# A helical binder on a mixed surface of beta-soluble NSF attachment protein

A surface that mixes hydrocarbon with charge poses a double problem: a binder must cover the nonpolar patches without stranding nearby charged groups away from water. This site on the beta-soluble NSF attachment protein of *Thelohanellus kitauei* is such a surface, largely helical and rich in acidic side chains. All structures and binding effects described here came from calculation, with none measured by experiment.

Target sequence: MENLDCNKNEHMGTSVSMEDNYDEVFKTACKIRREERFEAGSAFIKAAELAHSSSLEYKKVVGRYEDAADCFLQITDDRALTCYMIAADIFVKNEMIEQGIECFVRWGYESGQKLGDMNRAERFFQNADDLRSEHKLSHTCVITEFEKSDLGSDDVQALEKAEEILEQLCADIV

Starting binder: SKLSPETEKELDKSVRELKRAIRLNPGMPAEEILSAIREIAKSLGLDVAHQLNIVLDIVAELQEIKRFLQ

In silico complex, binder last:
């Protein structure tokens, strides 16, 4: 949807015009929507905490933290980061290492994109990197499009082909 | 194929720094990435097999970026 700025027109203009009245009503509606999202996110955190303290299936706990994070991302609130971090760590604590890595990566990109700053995702990527190193995994939790053996047995030729693939990926991403 | 522990540590640090730079700037030109890989290999005295492994590690990173960043 459109990038609506609910902070606009909070200024104390005293003149009353049809456009000023519209702006005030619209701003109020935006504030209400923001407050409802915040309350929903907070309620999902409480649900996640209750699921955990009640020893419910860990995937329910993860799901509620994910729901909370989504609510907070909709209003660009940093609490989303905390919720996603907790949820990904729950996979790790339940020995689901590859799923935890995938969640750190996925939610790192989701958070960085929606918060508009990829630096906010750095801790997610660091955690994924640390887990891969600890468990001797590379990108096994993401789909790779080929195996090293597909490039040939000659390391020089394989390097040239790998560099071409890298060039194409960079072009695709731009 | 065997690297000293000190060289392994420096390699890991350099590759992580490159990955961080790519994640922060997904539009980084391929020439810049390849130049950084070659500089890592040169500074650490790596053979072609190790350089290939670095390139493949970065390819996987780019595939991940393409998948998740749109």
């Amino acid at each position: 949807m459109e990038n609506l700025d609910c902070n606009k027109n909070e200024h104390m203009g005293t003149s009353v015009s049809m456009e000023d009245n519209y702006d005030e009503v619209f701003k109020t509606a935006c504030k209400i929507r923001r407050e409802e999202r915040f309350e929903a996110g907070s309620a999902f955190i409480k649900a996640a905490e209750l699921a955990h303290s009640s020893s419910l299936e860990y995937k329910k706990v993860v799901g509620r933290y994910e729901d909370a994070a989504d609510c907070f991302l909709q209003i660009t609130d940093d609490r989303a980061l905390t919720c996603y971090m907790i949820a990904a760590d729950i996979f790790v604590k339940n020995e689901m290492i590859e799923q935890g890595i995938e969640c750190f990566v996925r939610w790192g990109y989701e958070s960085g994109q929606k918060l508009g700053d990829m630096n906010r995702a750095e801790r997610f990527f660091q955690n994924a990197d640390d887990l891969r190193s600890e468990h001797k995994l590379s990108h096994t939790c993401v789909i790779t499009e080929f195996e090293k053996s597909d490039l040939g047995s000659d390391d020089v030729q394989a390097l040239e082909k790998a560099e071409e693939i890298l060039e194409q990926l960079c072009a695709d991403i731009v | 194929s065997k690297l000293s522990p000190e060289t392994e540590k420096e390699l890991d640090k350099s590759v992580r720094e490159l990955k961080r730079a790519i994640r922060l700037n997904p539009g980084m030109p391929a020439e810049e990435i390849l130049s950084a890989i070659r500089e890592i290999a040169k500074s650490l005295g790596l053979d072609v097999a190790h350089q290939l492994n670095i390139v493949l590690d970065i390819v996987a990173e780019l595939q991940e970026i393409k998948r998740f960043l749109q």

The binder had 70 residues and three helices, so every residue numbered above 100 below belongs to the target. Each round altered the parent sequence, meaning the best design up to that point, and was compared with it.

## The first and third helices

The first round combined R16A and L24T in helix 1 with V59S in helix 3, and computed binding went down. Arg16 had formed a salt bridge with Asp130, Leu24 had rested on Met118 and Asn119, and Val59 had nestled among Phe146, Ile165, Leu166 and Leu169. The smaller replacements made at most glancing contact, and any of the three losses could have contributed.

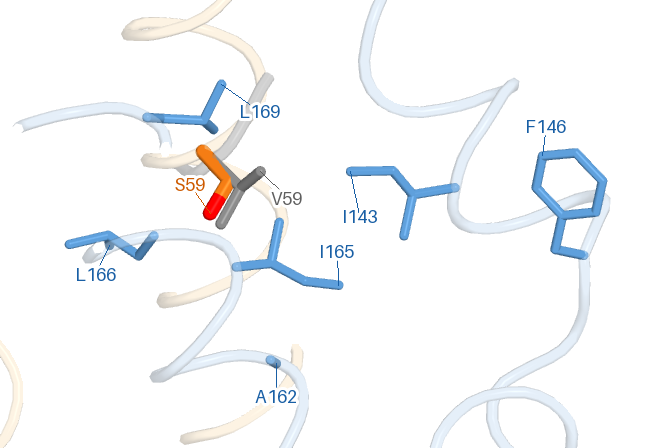
V59S near Phe146, Ile165, Leu166 and Leu169, with the old side chain gray, the new one orange and target residues blue. In every panel, a dashed line is a polar contact in that particular model; the discussion ignores those that don't recur across predictions.

Q51T, early in helix 3, was predicted to be harmless. Threonine lay against Leu159 as glutamine had, so the shorter side chain apparently sufficed. The parent stayed.

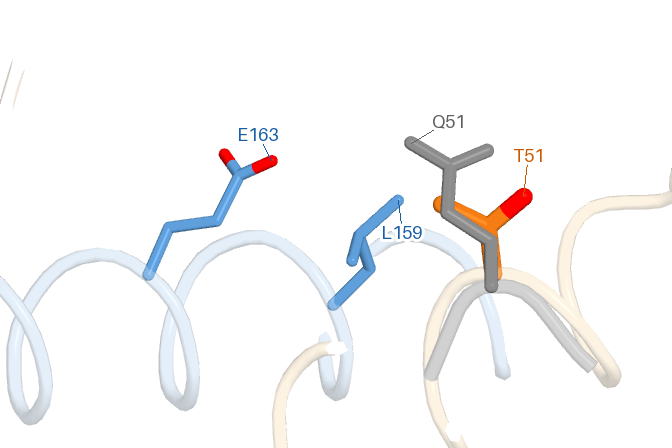
Q51T beside Leu159 and Glu163.

I65Q, late in helix 3, was favored by the calculation and entered the parent sequence. Isoleucine had touched Tyr109 and Ile173, whereas glutamine kept only Tyr109, and Arg16 lost a hydrogen bond to the Asp129 backbone. An amide may suit the tyrosine's polar edge, but these contacts did not explain the gain.

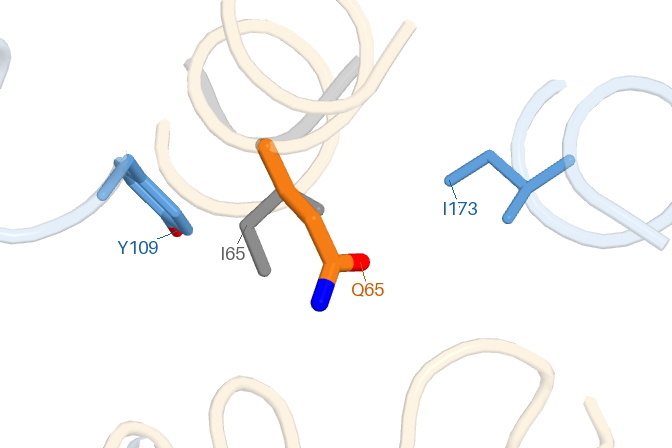
I65Q with Tyr109 and Ile173.

With Q51A, E61K and F68H, all in helix 3, the modelled interaction became much weaker. Alanine scarcely reached Leu159, and lysine gave up the hydrogen bond from Glu61 to His139. Phe68 had spanned Val105, Arg106 and Tyr109, while the smaller, more polar histidine met only Tyr109. The blame could not be apportioned.

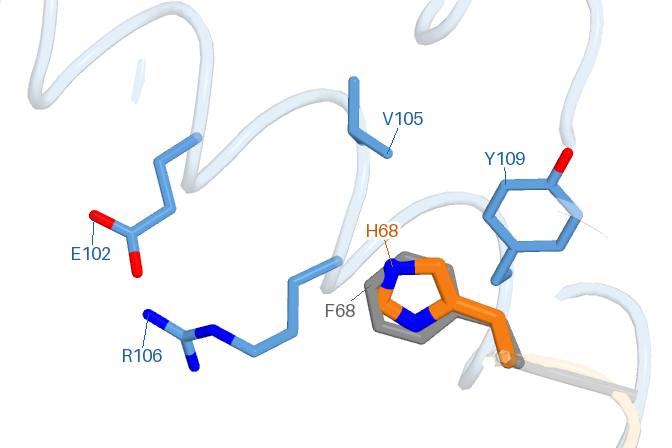
F68H among Glu102, Val105, Arg106 and Tyr109.

A49G, Q51E and Q65R, in the same helix, left computed binding about level and were not kept. Position 49 remained marginal to the interface, Glu51 held on to Leu159 despite the nearby negative charge of Glu163, and Arg65 still lay against Tyr109.

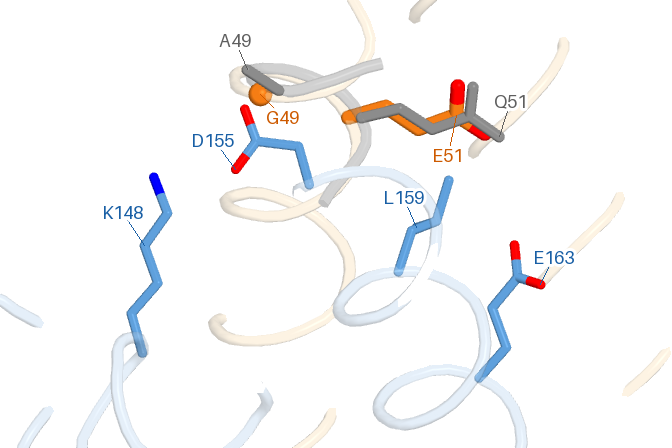
Q51E and A49G near Lys148, Asp155, Leu159 and Glu163.

## The central patch and its charged border

The calculation was indifferent to L34R in helix 2 together with L56M and E64R in helix 3, so the parent stood. Arg34 traded leucine's packing on Glu163, Leu166 and Glu167 for a salt bridge to Glu167. Met56 reached beyond Lys148 to Phe146 and Leu151, while Arg64 turned a salt bridge with Arg132 into a meeting of like charges. Gains and losses may have cancelled.

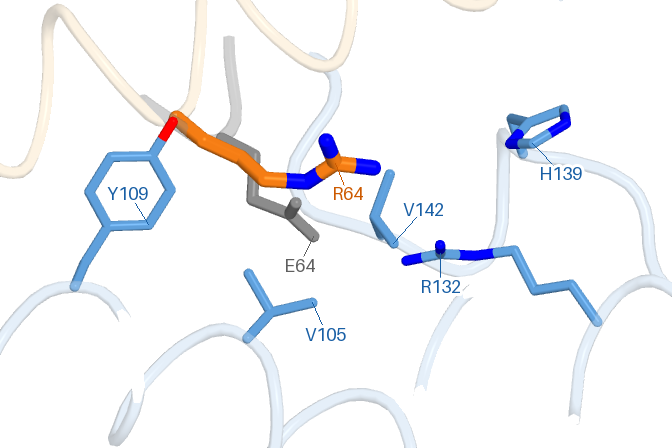
E64R near Val105, Tyr109 and Arg132.

L56I and R67M, with L69D in the tail after helix 3, were predicted to be neutral and were set aside. Ile56 also added Phe146 and Leu151 to its contacts. Met67, however, surrendered a salt bridge to Glu102, and Asp69 lost leucine's hold on Tyr109 and Gln113.

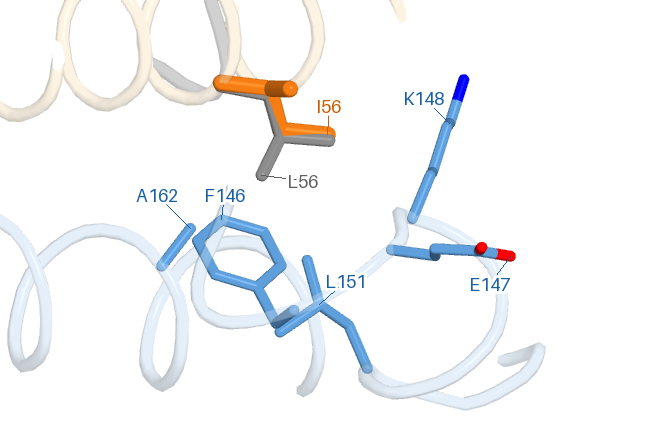
L56I beside Phe146, Lys148 and Leu151.

Computed binding fell sharply with K19L in helix 1, V59L and L69R. Position 19 only grazed the target either way, and Arg69 left Tyr109. Leu59 gained Phe146 and Ala162 but lost Leu169, while the Glu64 salt bridge to Arg132 disappeared. Extra bulk in the central patch may have disturbed the helix's seating, though that change was not tested alone.

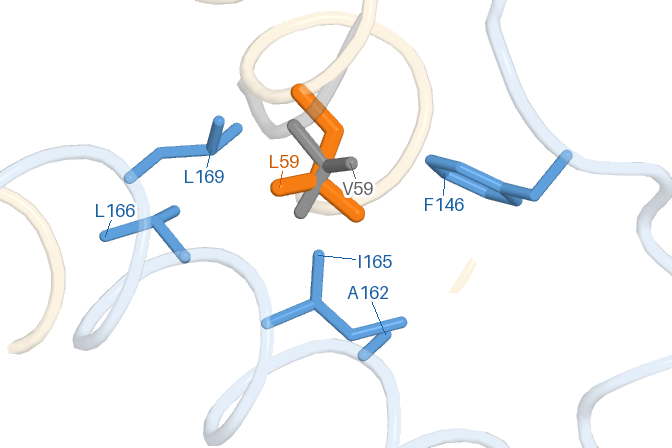
V59L among Phe146, Ala162, Ile165, Leu166 and Leu169.

F68Y made no appreciable difference to the modelled interaction and was not adopted. Tyrosine covered Val105, Arg106 and Tyr109 just as phenylalanine had, suggesting that the ring did the work and the hydroxyl added little.

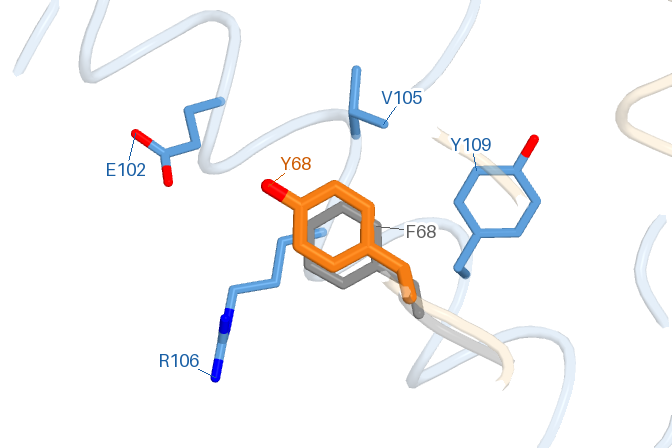
F68Y against Val105, Arg106 and Tyr109.

G27L in the loop before helix 2, I37Y within that helix, and E64T were together predicted to be harmless, leaving the parent in place. Leu27 settled on Ile173 and Tyr37 hydrogen-bonded to Glu163, where their predecessors had made little contact. Thr64 exchanged Val105 and the Arg132 salt bridge for packing on Tyr109 and Ile143.

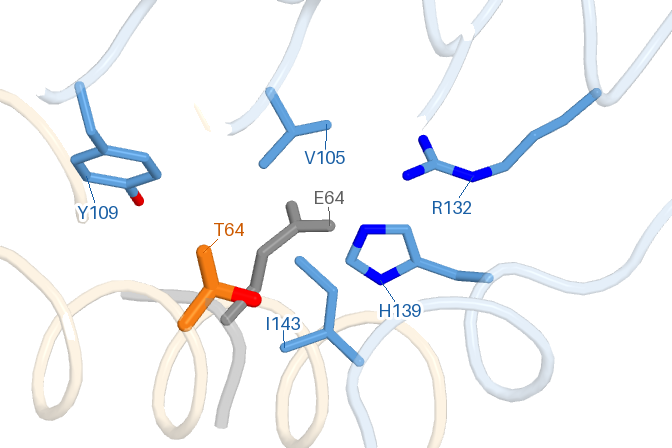
E64T near Val105, Tyr109, Arg132 and Ile143.

## The third helix and its flanks

The modelled interaction grew stronger with V48P, E61Q and L69A, and all three joined the parent sequence. Pro48, at the start of helix 3, retained Asp155 and Val156 but released Leu159. Gln61 lost the hydrogen bond to His139, and Ala69 kept Tyr109 without Gln113. Lost contacts hardly explained an improvement. Proline often suits a helix's first turn, and removing a negative charge might help beside an acidic target, but neither effect was isolated.

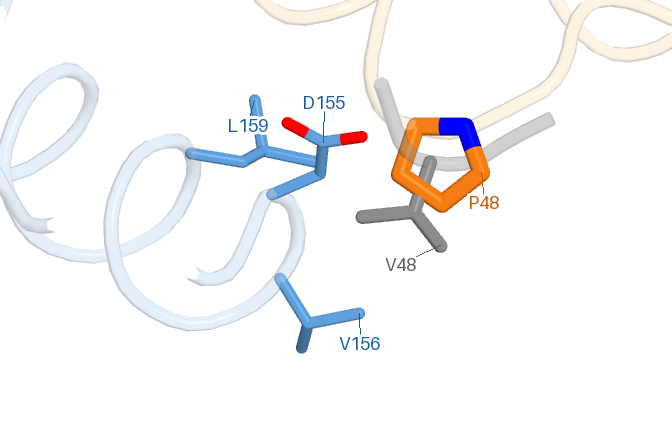
V48P next to Asp155, Val156 and Leu159.

R38S, in helix 2, left computed binding essentially unchanged and was not retained. Serine abandoned arginine's salt bridge to Glu163, a pairing that was presumably worth little against competition from water.

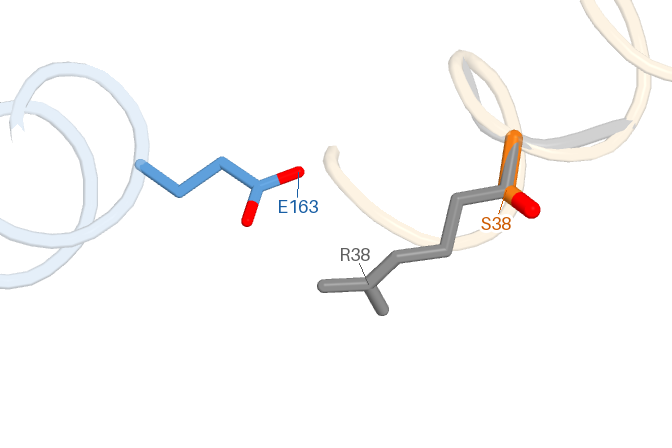
R38S near Glu163.

D57M and Q61R in helix 3, with Q70R at the C-terminus, were strongly disfavored by the calculation. Met57 lost aspartate's slight contact with His139, and Arg70 lost a backbone hydrogen bond to Gln113. Arg61 gained a hydrogen bond to His139, but the binder shifted and Ile33 came away from Leu166. The new bond evidently could not offset the other effects.

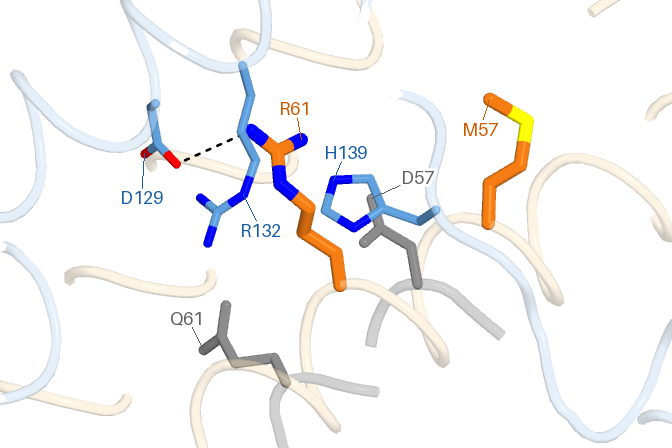
Q61R and D57M near Asp129, Arg132 and His139, with the old binder laid onto the new pose.

## Around Leu166 and Leu169

P26I in the loop after helix 1, with A49D and L62I in helix 3, was predicted to be very harmful. No reliable binding arrangement emerged, so the new contacts could not be read. Pro26 and Ala49 had been peripheral, whereas Leu62 had covered Leu166 and Leu169. Branching near the backbone might fit poorly there, although the other changes could equally have been responsible.

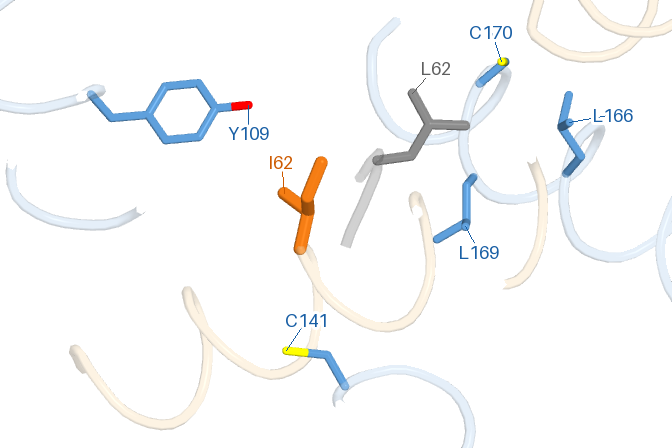
L62I near Leu166, Leu169 and Cys170, with the variant laid onto the earlier design's pose.

P48N, L62Q and A69L also sent computed binding steeply down, again without a dependable model of the complex. The original residues had touched Asp155 and Val156, the two leucines, and Tyr109, respectively. Since leucine at 69 had been present in earlier parents, suspicion fell more on the lost proline or on placing an amide against hydrocarbon at 62.

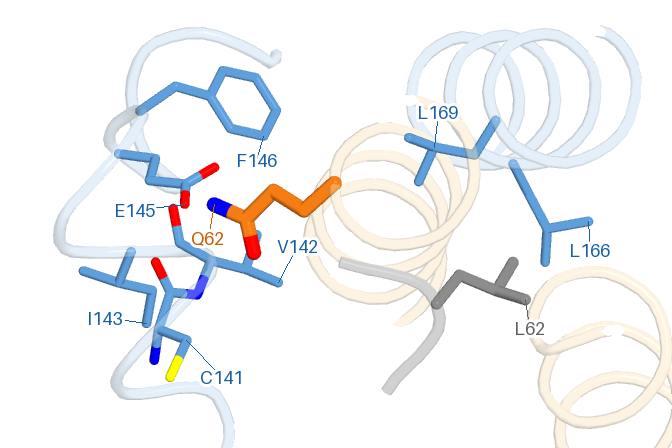
L62Q near Phe146, Leu166 and Leu169, with the variant laid onto the earlier design's pose.

I58G alone was heavily disfavored, and the binder could no longer be placed with confidence. Ile58, in the middle of helix 3, had leaned on Leu166. Glycine removed that nonpolar surface and probably loosened the helix as well.

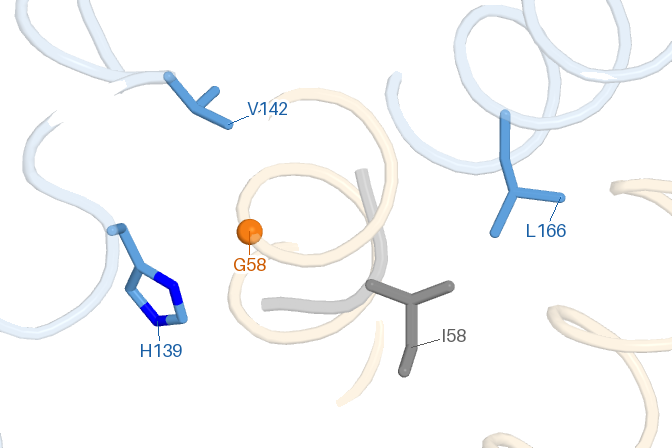
I58G near His139, Val142 and Leu166, with the variant laid onto the earlier design's pose.

L62M was predicted to be harmless, and the parent was kept. Methionine preserved the contacts with Leu166 and Leu169 and added Cys170, consistent with a position that accepts a flexible nonpolar chain.

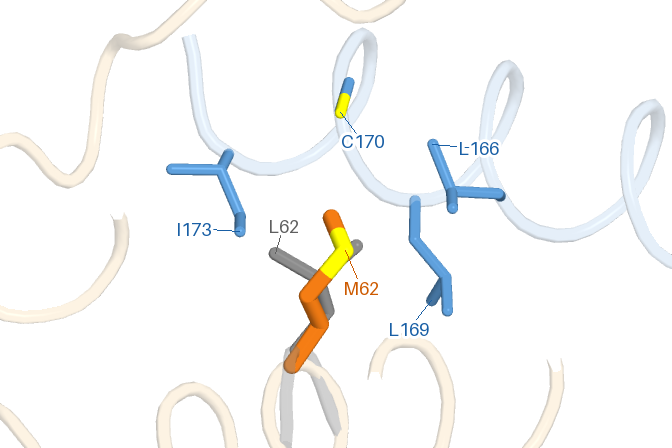
L62M against Leu166, Leu169 and Cys170.

## The acidic patch facing the first helix

R16L made the modelled interaction far weaker. Arg16 had hydrogen-bonded to Gln126, lain along Asp129 and paired with Asp130, while leucine kept only the packing on Asp129. Hydrocarbon apparently could not replace a positive hydrogen-bond donor beside two carboxylates, a reading consistent with the earlier round containing R16A.

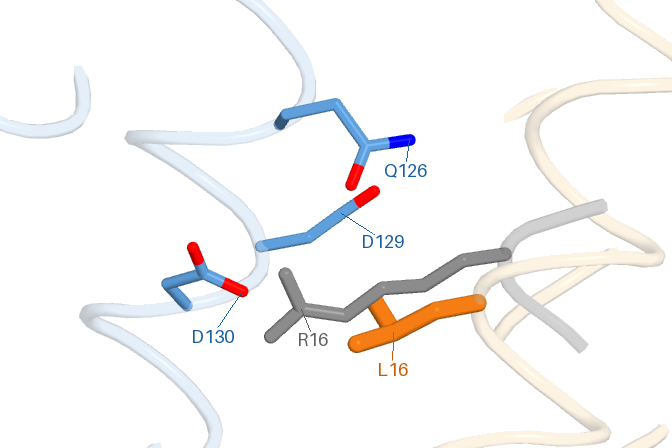
R16L facing Gln126, Asp129 and Asp130.

## What the target wants

The best design carried V48P, E61Q, I65Q and L69A, and its predicted binding was far better than that of the starting binder, with a confidently modelled interface.

Final binder: SKLSPETEKELDKSVRELKRAIRLNPGMPAEEILSAIREIAKSLGLDPAHQLNIVLDIVAQLQEQKRFAQ

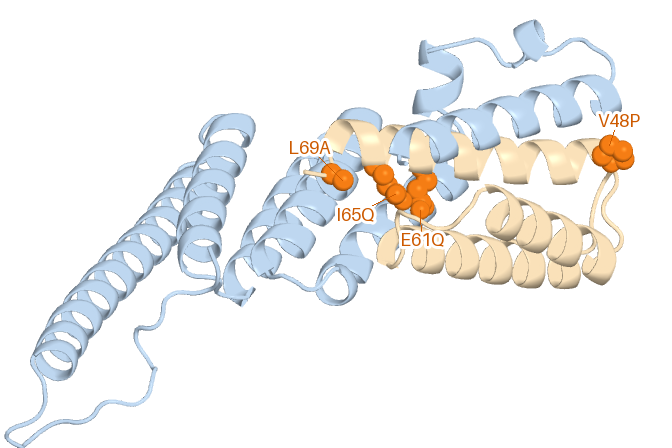
The final complex, with the target pale blue, the binder pale orange and side chains that differ from the start as orange spheres.

The predictions favored a nonpolar face on helix 3, with Ile58, Val59 and leucine or methionine at 62 covering the patch around Leu166 and Leu169. On helix 1 they favored Arg16 against Gln126, Asp129 and Asp130. Near Tyr109, glutamine was preferred to isoleucine at 65, and phenylalanine or tyrosine served equally at 68. Pro48, Gln61 and Ala69 were supported only as a set, while position 38 tolerated serine and position 51 threonine.

The clearest things to avoid were glycine at 58 and leucine at 16. Serine or leucine at 59, isoleucine or glutamine at 62, positive charge at 61 and histidine at 68 also warranted caution, although each was disfavored only in combination with other changes.